# Reshaping an antibody interface on 8-oxo-dGTP diphosphatase

The target is 8-oxo-dGTP diphosphatase from Archaea; its sequence, possibly one domain of the protein, is: MKNGVSAHTPRKPVAECVSGVLISDCSVLVEKRRADDDADPGLVLLPGGHVEVGESLDRALMREMLEELGVRVERVAPIRVRYYTASNGERQRIHYFRIKDWKGRIKSNEAESVYWESDISHLSDSIERKIVLKLLSQAARV
The starting binder is an antibody heavy and light variable pair, each chain numbered sequentially from its own first residue: VH: EVQLVESGGGLVQPGGSLRLSCAASGFDIDNQIMSWVRQAPGKGLEWVSVILDPDNINYADSVKGRFTISRHNSKNTLYLQMNSLRAEDTAVYYCARISKRNHVWGQGTTVTVSS VL: DIVMTQSPSFLSASVGDRVTITCRASQGVRSNRLAWYQQKPGKAPKLLIYAASKLKSGVPSRFSGSGSGTEFTLTISSLQPEDFATYYCQQLRFTPPWTFGQGTKLEIK

Computed backbone of the complex, before any changes:
């Protein structure tokens, strides 16, 4: 009278991440990841990084923009959330924010390079291309 | 190349003041994560302070209220103003730039607080 | 504050030995916030390992790091004469203070 027991595969933890969208003159700020990165080497993506345990999304965004770009973000708005699996197998929940205002000179502190891109086909990720296309279309109406 | 050079150390009596300088070259100090770390003679490393920007500054409890970290962007220089110095502040003081893949340290400057 | 405790505090070993140094945190530390340094007498500390396990550019491959949560390890696979130094771990959580371990002094026999 014993019932069978099903096996469960442990679920990989989902890492919380933030990414920022900066727009100027119909271009979006992108980073090219270093070739020796262990996650997404060489890809062209929106700048961002991991949320620390106990850190709010807003605090993480401000910290990551300062660390990655050397800028202080001042006015932001949430865009959307999506799931992503990085090339190293890490599952991520990415919170995208529109960065409306910032202070400081943009620098490439961590990535191979950081630059303004007007051709969104150069972004490596299809969801990021959709996000940016929508925002660039909105900016062009004025 | 990235370099940091500290100066301004010396002998000072208890209750006195000193200002340490950390000259940066090979990078722009503005909005960089900069830190002071000290090491008393024969002892380990002790974190002292960090600055990300003028609104994001933290201090070790042992120096809070007496030390002030700041930077002058046009001089590309980080400062540590040390007031109300005590014998236990005697140490080599290092400045550091903290980034994800590298932590760059200066050579240190020695502060001796003795009557 | 997160207390970082290194063991051993003092170690004597011969050239060619495998050496392991442990750093234990009083609270969990994300691996991306854990660093290891080497300091030789009279010199500034030098970064060896960032993000718990990543080798800083130019550091010999005999150095390696591992661990997560509250326990982290620095390993020297084959000790060389130039590895005589004091070793420190440091946690750099988003909320300071950024505390160091008390150090491990490594002497070569």
């Amino acid at each position: 009278m014993k019932n069978g027991v099903s096996a469960h595969t442990p679920r990989k933890p989902v890492a919380e991440c933030v990414s920022g969208v900066l727009i100027s003159d119909c271009s979006v700020l992108v980073e090219k990841r270093r070739a020796d990165d262990d996650a997404d080497p060489g890809l062209v993506l929106l700048p961002g990084g991991h949320v620390e345990v106990g850190e709010s999304l807003d605090r993480a965004l401000m910290r990551e923009m300062l660390e990655e770009l050397g800028v202080r973000v001042e006015r932001v708005a949430p865009i959307r959330v999506r799931y992503y699996t990085a090339s190293n197998g890490e599952r991520q929940r990415i919170h995208y924010f529109r960065i409306k205002d910032w202070k400081g000179r943009i620098k490439s502190n961590e990535a191979e390079s950081v630059y303004w891109e007007s051709d969104i086909s150069h972004l490596s990720d299809s969801i990021e291309r959709k996000i940016v296309l929508k925002l660039l279309s909105q900016a062009a109406r004025v | 190349e990235v370099q940091l050079v500290e100066s301004g150390g010396g002998l000072v009596q208890p209750g006195g003041s000193l200002r340490l300088s950390c000259a940066a070259s090979g990078f722009d100090i503005d909005n960089q994560i900069m830190s002071w770390v000290r090491q008393a003679p024969g002892k380990g490393l002790e974190w002292v302070s960090v600055i990300l920007d003028p609104d994001n500054i933290n201090y070790a409890d042992s120096v809070k209220g007496r030390f002030t970290i700041s930077r002058h962007n046009s001089k590309n220089t980080l400062y540590l103003q040390m007031n109300s110095l005590r014998a236990e502040d005697t140490a080599v003081y290092y400045c550091a730039r903290i980034s994800k893949r590298n932590h760059v340290w200066g050579q240190g400057t020695t502060v001796t607080v003795s009557s | 504050d997160i207390v970082m405790t290194q063991s051993p505090s003092f170690l004597s070993a011969s050239v060619g030995d495998r050496v392991t140094i442990t750093c234990r945190a009083s609270q969990g530390v994300r691996s991306n916030r854990l660093a290891w340094y080497q300091q030789k007498p009279g010199k500034a500390p030098k970064l060896l390992i960032y993000a718990a396990s990543k080798l800083k550019s130019g550091v010999p491959s005999r150095f390696s790091g591992s661990g997560s949560g509250t326990e982290f390890t620095l390993t020297i696979s084959s000790l060389q004469p130039e590895d005589f130094a004091t070793y420190y771990c440091q946690q750099l959580r988003f909320t300071p203070p950024w505390t160091f371990g008390q150090g491990t002094k490594l002497e070569i026999k």
Every structure here, and every change in binding, is computed rather than measured.

## Light CDR-L1 and heavy CDR-H3

The first mutant carries light R33V. In the starting design, which serves as the first reference, light R33 lies against target E52 and forms salt bridges with target E52 and E67, though it also sits near the like-charged target R63. When R33V is introduced into the reference, predicted binding to the target is greatly weakened, so arginine stays. The mutant's modelled placement is too uncertain to read new contacts from. A likely reason is charge: valine has none, so it cannot pair with the two glutamates.

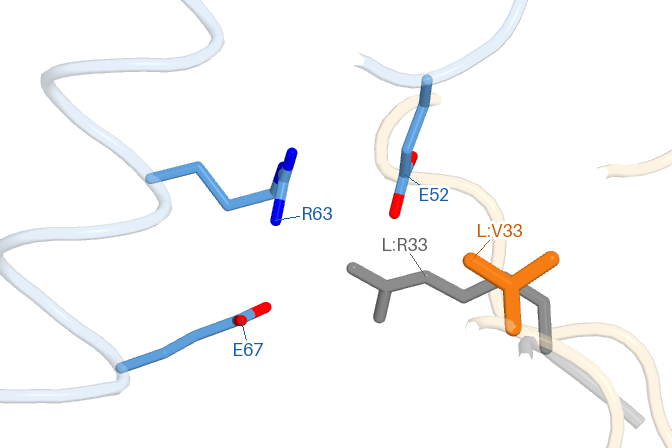
Light R33V near target E52, R63 and E67, with the old side chain in gray, the new one in orange and the target's residues in blue. Each close-up shows one of several predicted models, with close polar atoms joined by dashes; the description keeps to bonds found in a majority of the models.

Now heavy R101E. Heavy R101 forms a salt bridge with target D37 and rests against target R34, a neighbor of its own charge. It is the R101E mutant whose binding is assessed here, and that binding is predicted to be weaker than the reference's. The swap is dropped. No trustworthy set of contacts emerges for E101. Glutamate could in principle suit target R34, but it also brings a negative charge towards D37, and that repulsion probably costs more.

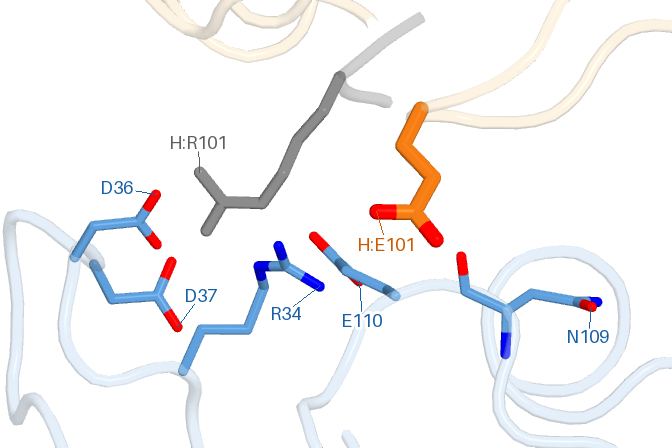
Heavy R101E beside target R34, D36, D37, N109 and E110.

## Heavy CDR-H2 and light CDR-L3

This mutant combines two swaps, heavy L52Y and light F94L. Heavy L52 only grazes target L66, while light F94 rests on target E52, G54 and E55. Curator's note: with both in place, the binder plausibly binds the target better, by prediction, and the pair becomes part of the reference. Heavy Y52 now settles against target L66. Light L94 keeps its contact with E52 and E55, gives up G54 and reaches R63, while light R33 loses its packing against E52. Tyrosine's larger aromatic surface may suit greasy L66, but the swaps came together, so neither can claim the gain.

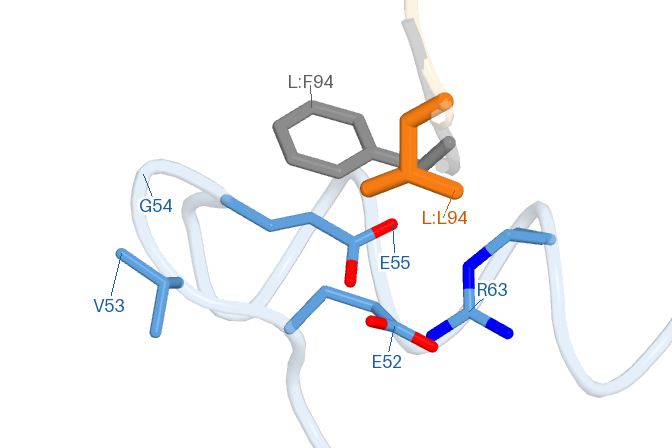
Light F94L among target E52, V53, G54, E55 and R63.

## Heavy CDR-H1 and CDR-H3

Heavy D28Q changes a residue that lies against target K107 and forms a salt bridge with it. When D28Q is introduced into the reference, binding is predicted to be greatly weakened, and aspartate is kept. The model does not settle on a reliable arrangement for the mutant. Glutamine is polar but uncharged, so the likely loss is the ionic attraction to the lysine.

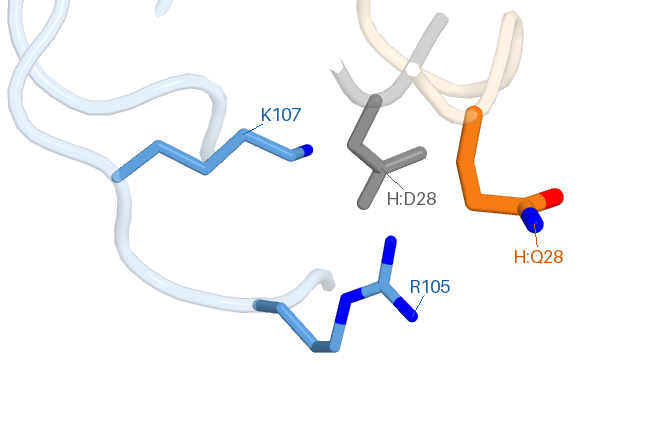
Heavy D28Q near target R105 and K107.

Heavy N31Y and heavy S99E are tested together. Heavy N31 nestles against target L66 and G70, and its side chain hydrogen-bonds to the backbone of G70. Heavy S99 makes only glancing contact with target E110. It is the double mutant whose binding is assessed, and that binding is predicted to be far weaker than the reference's. Neither swap is carried forward. The new contacts cannot be read with confidence. S99E probably sets a negative charge near the negative E110, but how the loss divides between the two swaps is unknown.

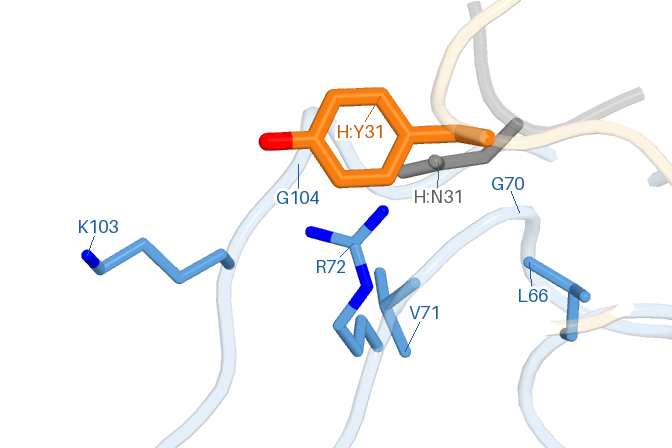
Heavy N31Y among target L66, G70, V71, R72, K103 and G104.

Heavy R97G removes a whole side chain at the edge of the CDR-H3 loop, where R97 has only a faint contact with target N109. Curator's note: with R97G in place, the binder plausibly binds the target much worse, by prediction, and the reference stands. The mutant yields no dependable binding arrangement. So slight a contact does not explain so large a loss.

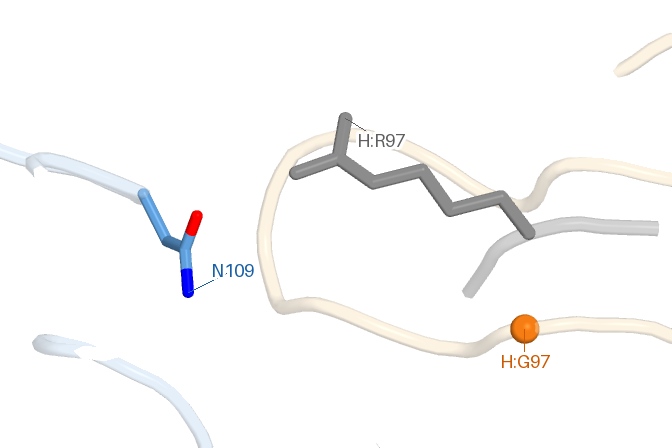
Heavy R97G near target N109.

Heavy I33K places a charged residue where isoleucine rests against target E67. When I33K is introduced into the reference, predicted binding to the target is weakened, and isoleucine remains. Yet K33 is modelled in a salt bridge with E67, exactly the pairing its charge would suggest. The contacts therefore do not explain the loss; they do show that a new salt bridge is no guarantee of better predicted binding.

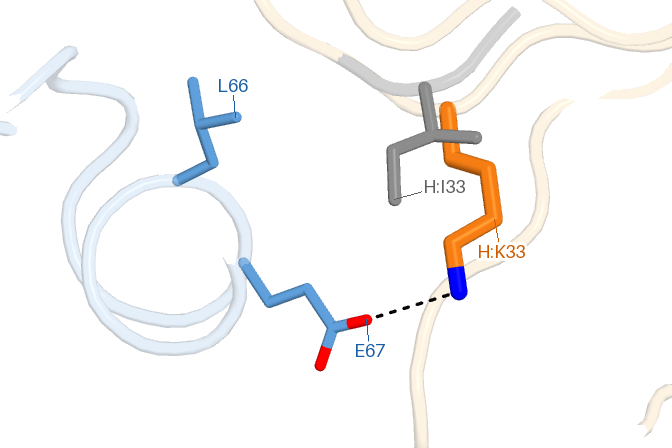
Heavy I33K beside target L66 and E67.

## Heavy CDR-H2 and CDR-H1

Heavy P54D alters a proline that comes just within reach of target R72. It is the P54D mutant whose binding is assessed here, and that binding is predicted to be far weaker than the reference's. Proline is retained. The mutant's own position on the target is unclear. An acid near an arginine looks favorable on charge alone, so the contacts leave this result unexplained.

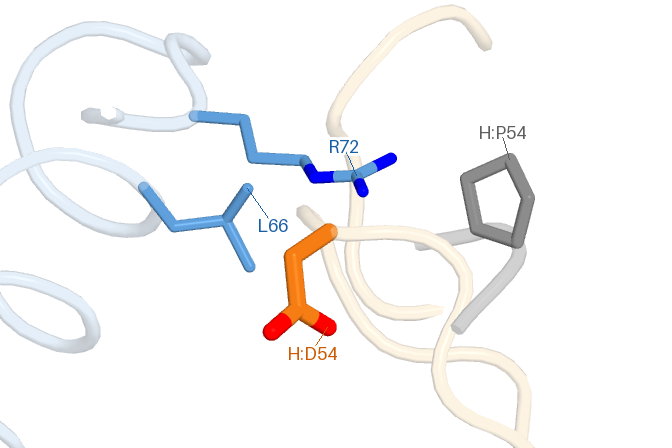
Heavy P54D near target L66 and R72, with the mutant laid onto the earlier design's pose.

Heavy D30Q and heavy Q32V form another pair. The backbone of heavy D30 hydrogen-bonds to target K107, and heavy Q32 lightly brushes target G70, K107 and N109. Curator's note: with both in place, the binder plausibly binds the target much worse, by prediction, and both swaps are set aside. No clear picture of the mutant's contacts is available. One swap removes a negative charge and the other a polar group, both close to the lysine, which may be why the pair suffers; their shares cannot be separated.

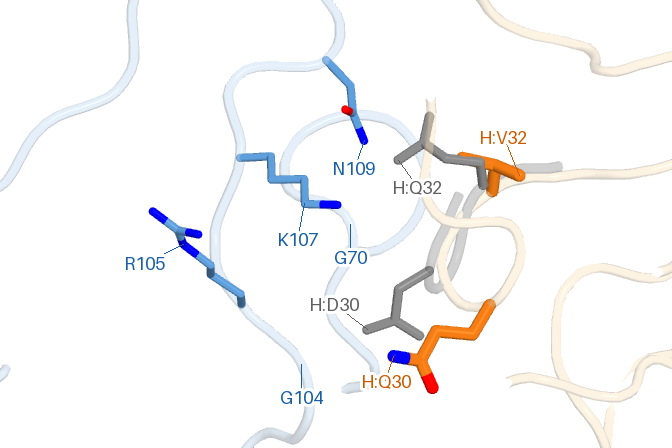
Heavy D30Q and Q32V near target G70, G104, R105, K107 and N109.

Heavy I33L returns to the isoleucine that rests against target E67, this time exchanging it for another greasy residue of the same size. When I33L is introduced into the reference, binding is predicted to be greatly weakened, and I33 stays once more. The mutant's placement cannot be trusted in detail. Since leucine matches isoleucine in size and greasiness, the site may be sensitive to side-chain shape, where the two differ.

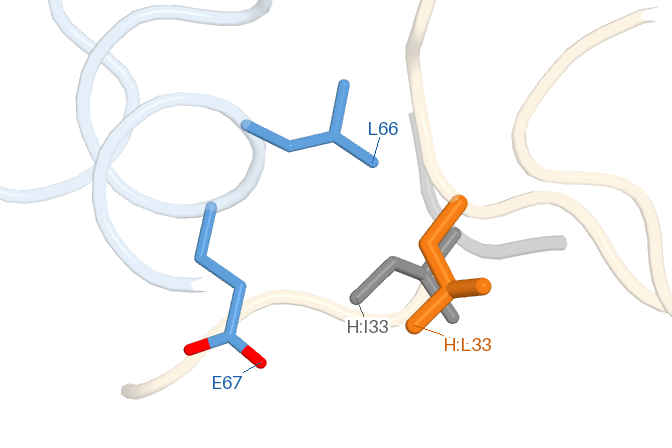
Heavy I33L beside target L66 and E67.

Heavy D53T replaces an aspartate that lies against target R72. It is the D53T mutant whose binding is assessed here, and that binding is predicted to be stronger than the reference's. T53 joins the reference. It keeps the contact with R72 and adds one with target L66. Threonine carries both a methyl and a hydroxyl group, which plausibly helps it sit between a greasy neighbor and a charged one.

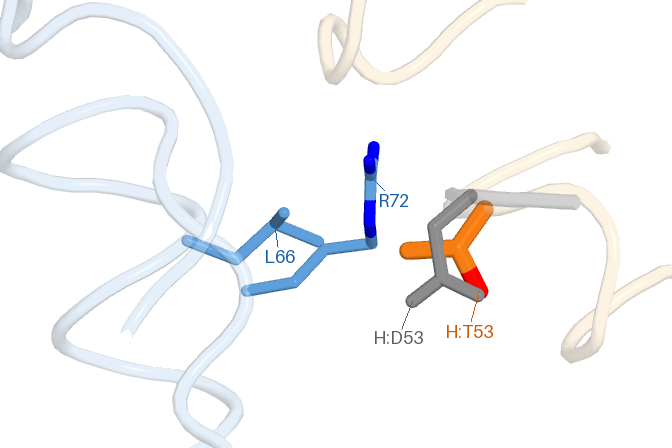
Heavy D53T near target L66 and R72.

## Light CDR-L1 and heavy CDR-H3, revisited

Light R30N acts on an arginine that forms a salt bridge with target E52 and leans on target V53. Curator's note: with R30N in place, the binder plausibly binds the target better, by prediction, and asparagine enters the reference. N30 retains only a marginal contact with E52. A salt bridge has gone and nothing visible replaces it, so the contacts do not account for the gain.

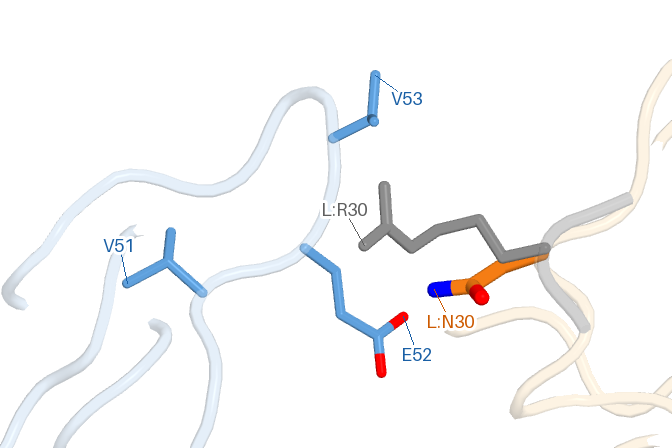
Light R30N near target V51, E52 and V53.

Heavy R97F and heavy S99K are made together. Before the change, R97 lightly meets target N109 and S99 lightly meets target E110. When the two swaps are introduced into the reference, predicted binding to the target is improved, and both are carried forward. F97 has no lasting contact with the target, whereas K99 lies against N109, and heavy Q32 newly rests on target K107. A positive charge in the neighborhood of E110 may help, but the credit belongs to the pair, not to either swap alone.

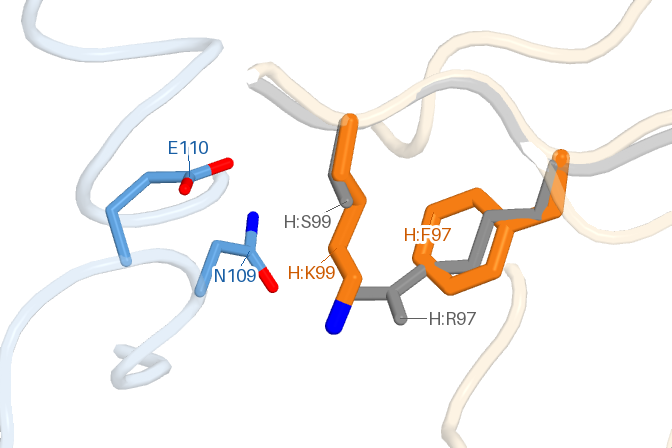
Heavy S99K and R97F near target N109 and E110.

## Heavy CDR-H2 and CDR-H1, with light CDR-L1

Heavy T53V and light S31G are paired next. T53 touches target L66 and R72, while light S31 has no lasting contact with the target. It is this double mutant whose binding is assessed, and that binding is predicted to be far weaker than the reference's. T53 and S31 both stay. The model gives no firm view of the new contacts. Valine is close to threonine in size but lacks its hydroxyl, a possible handicap beside charged R72, though S31G may also contribute.

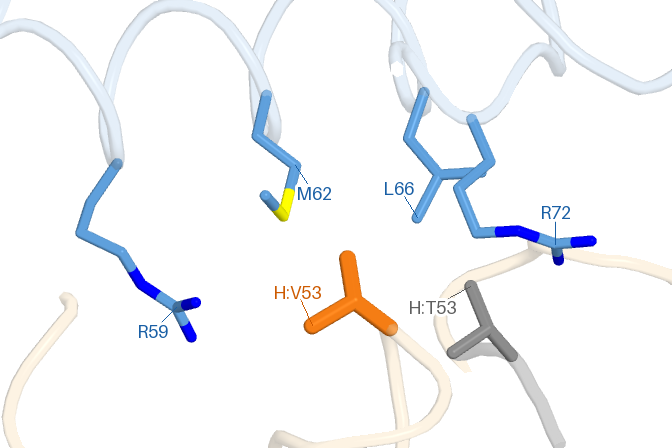
Heavy T53V among target R59, M62, L66 and R72.

Heavy D30I and heavy Y52I put isoleucine at two positions. The backbone of D30 hydrogen-bonds to target K107, and Y52 lies against target L66. Curator's note: with both in place, the binder plausibly binds the target much worse, by prediction, and neither is adopted. How the mutant would sit on the target remains unresolved. D30I removes a negative charge near a lysine and Y52I removes an aromatic ring; either loss could matter, and the pair cannot say which.

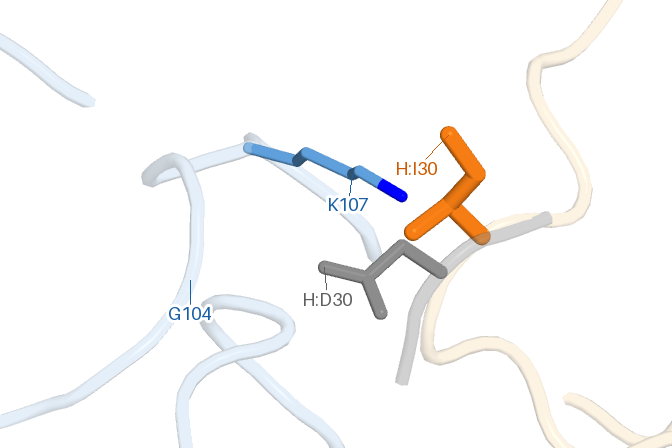
Heavy D30I near target G104 and K107.

## The final design

The best design is the reference left standing, with heavy L52Y, D53T, R97F and S99K and light R30N and F94L. It is predicted to bind far better than the starting design: VH: EVQLVESGGGLVQPGGSLRLSCAASGFDIDNQIMSWVRQAPGKGLEWVSVIYTPDNINYADSVKGRFTISRHNSKNTLYLQMNSLRAEDTAVYYCAFIKKRNHVWGQGTTVTVSS VL: DIVMTQSPSFLSASVGDRVTITCRASQGVNSNRLAWYQQKPGKAPKLLIYAASKLKSGVPSRFSGSGSGTEFTLTISSLQPEDFATYYCQQLRLTPPWTFGQGTKLEIK

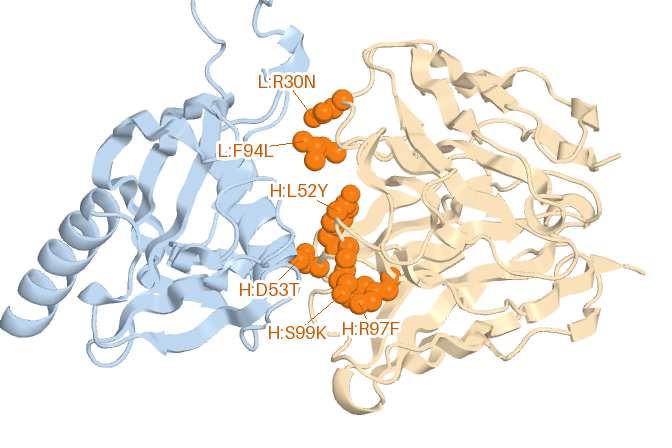
The whole final complex, with the target in pale blue, the binder in pale orange and the side chains that differ from the start as orange spheres.

## What this target wants from a binder

The predictions favor positive side chains facing the target's acidic residues. Light R33 serves E52 and E67, and heavy R101 serves D37; removing the first charge or reversing the second is predicted to hurt. Heavy K100, modelled with E64, E67 and E68, and light K54, modelled with D38, fit the same pattern but were never varied. At heavy 99, lysine appears in a pair predicted to gain and glutamate in one predicted to lose, which hints at a preference for positive charge.

Around target K107 the preference turns negative. Heavy D28 is best left as an acid, and D30 probably is too, though it was changed only alongside other residues.

Beside target L66 and R72, threonine is favored at heavy 53 over aspartate, and tentatively over valine. Tyrosine at heavy 52 looks suitable, but only paired swaps support it. Heavy I33 and P54 are best kept: neither lysine nor leucine is predicted to replace the isoleucine well, and aspartate fares badly in place of the proline.

What to avoid is judging a swap by one contact. Light R30N gives up a salt bridge and is predicted to gain, while heavy I33K forms one and is predicted to lose. Glycine at heavy 97 is also disfavored, though phenylalanine is accepted there alongside S99K.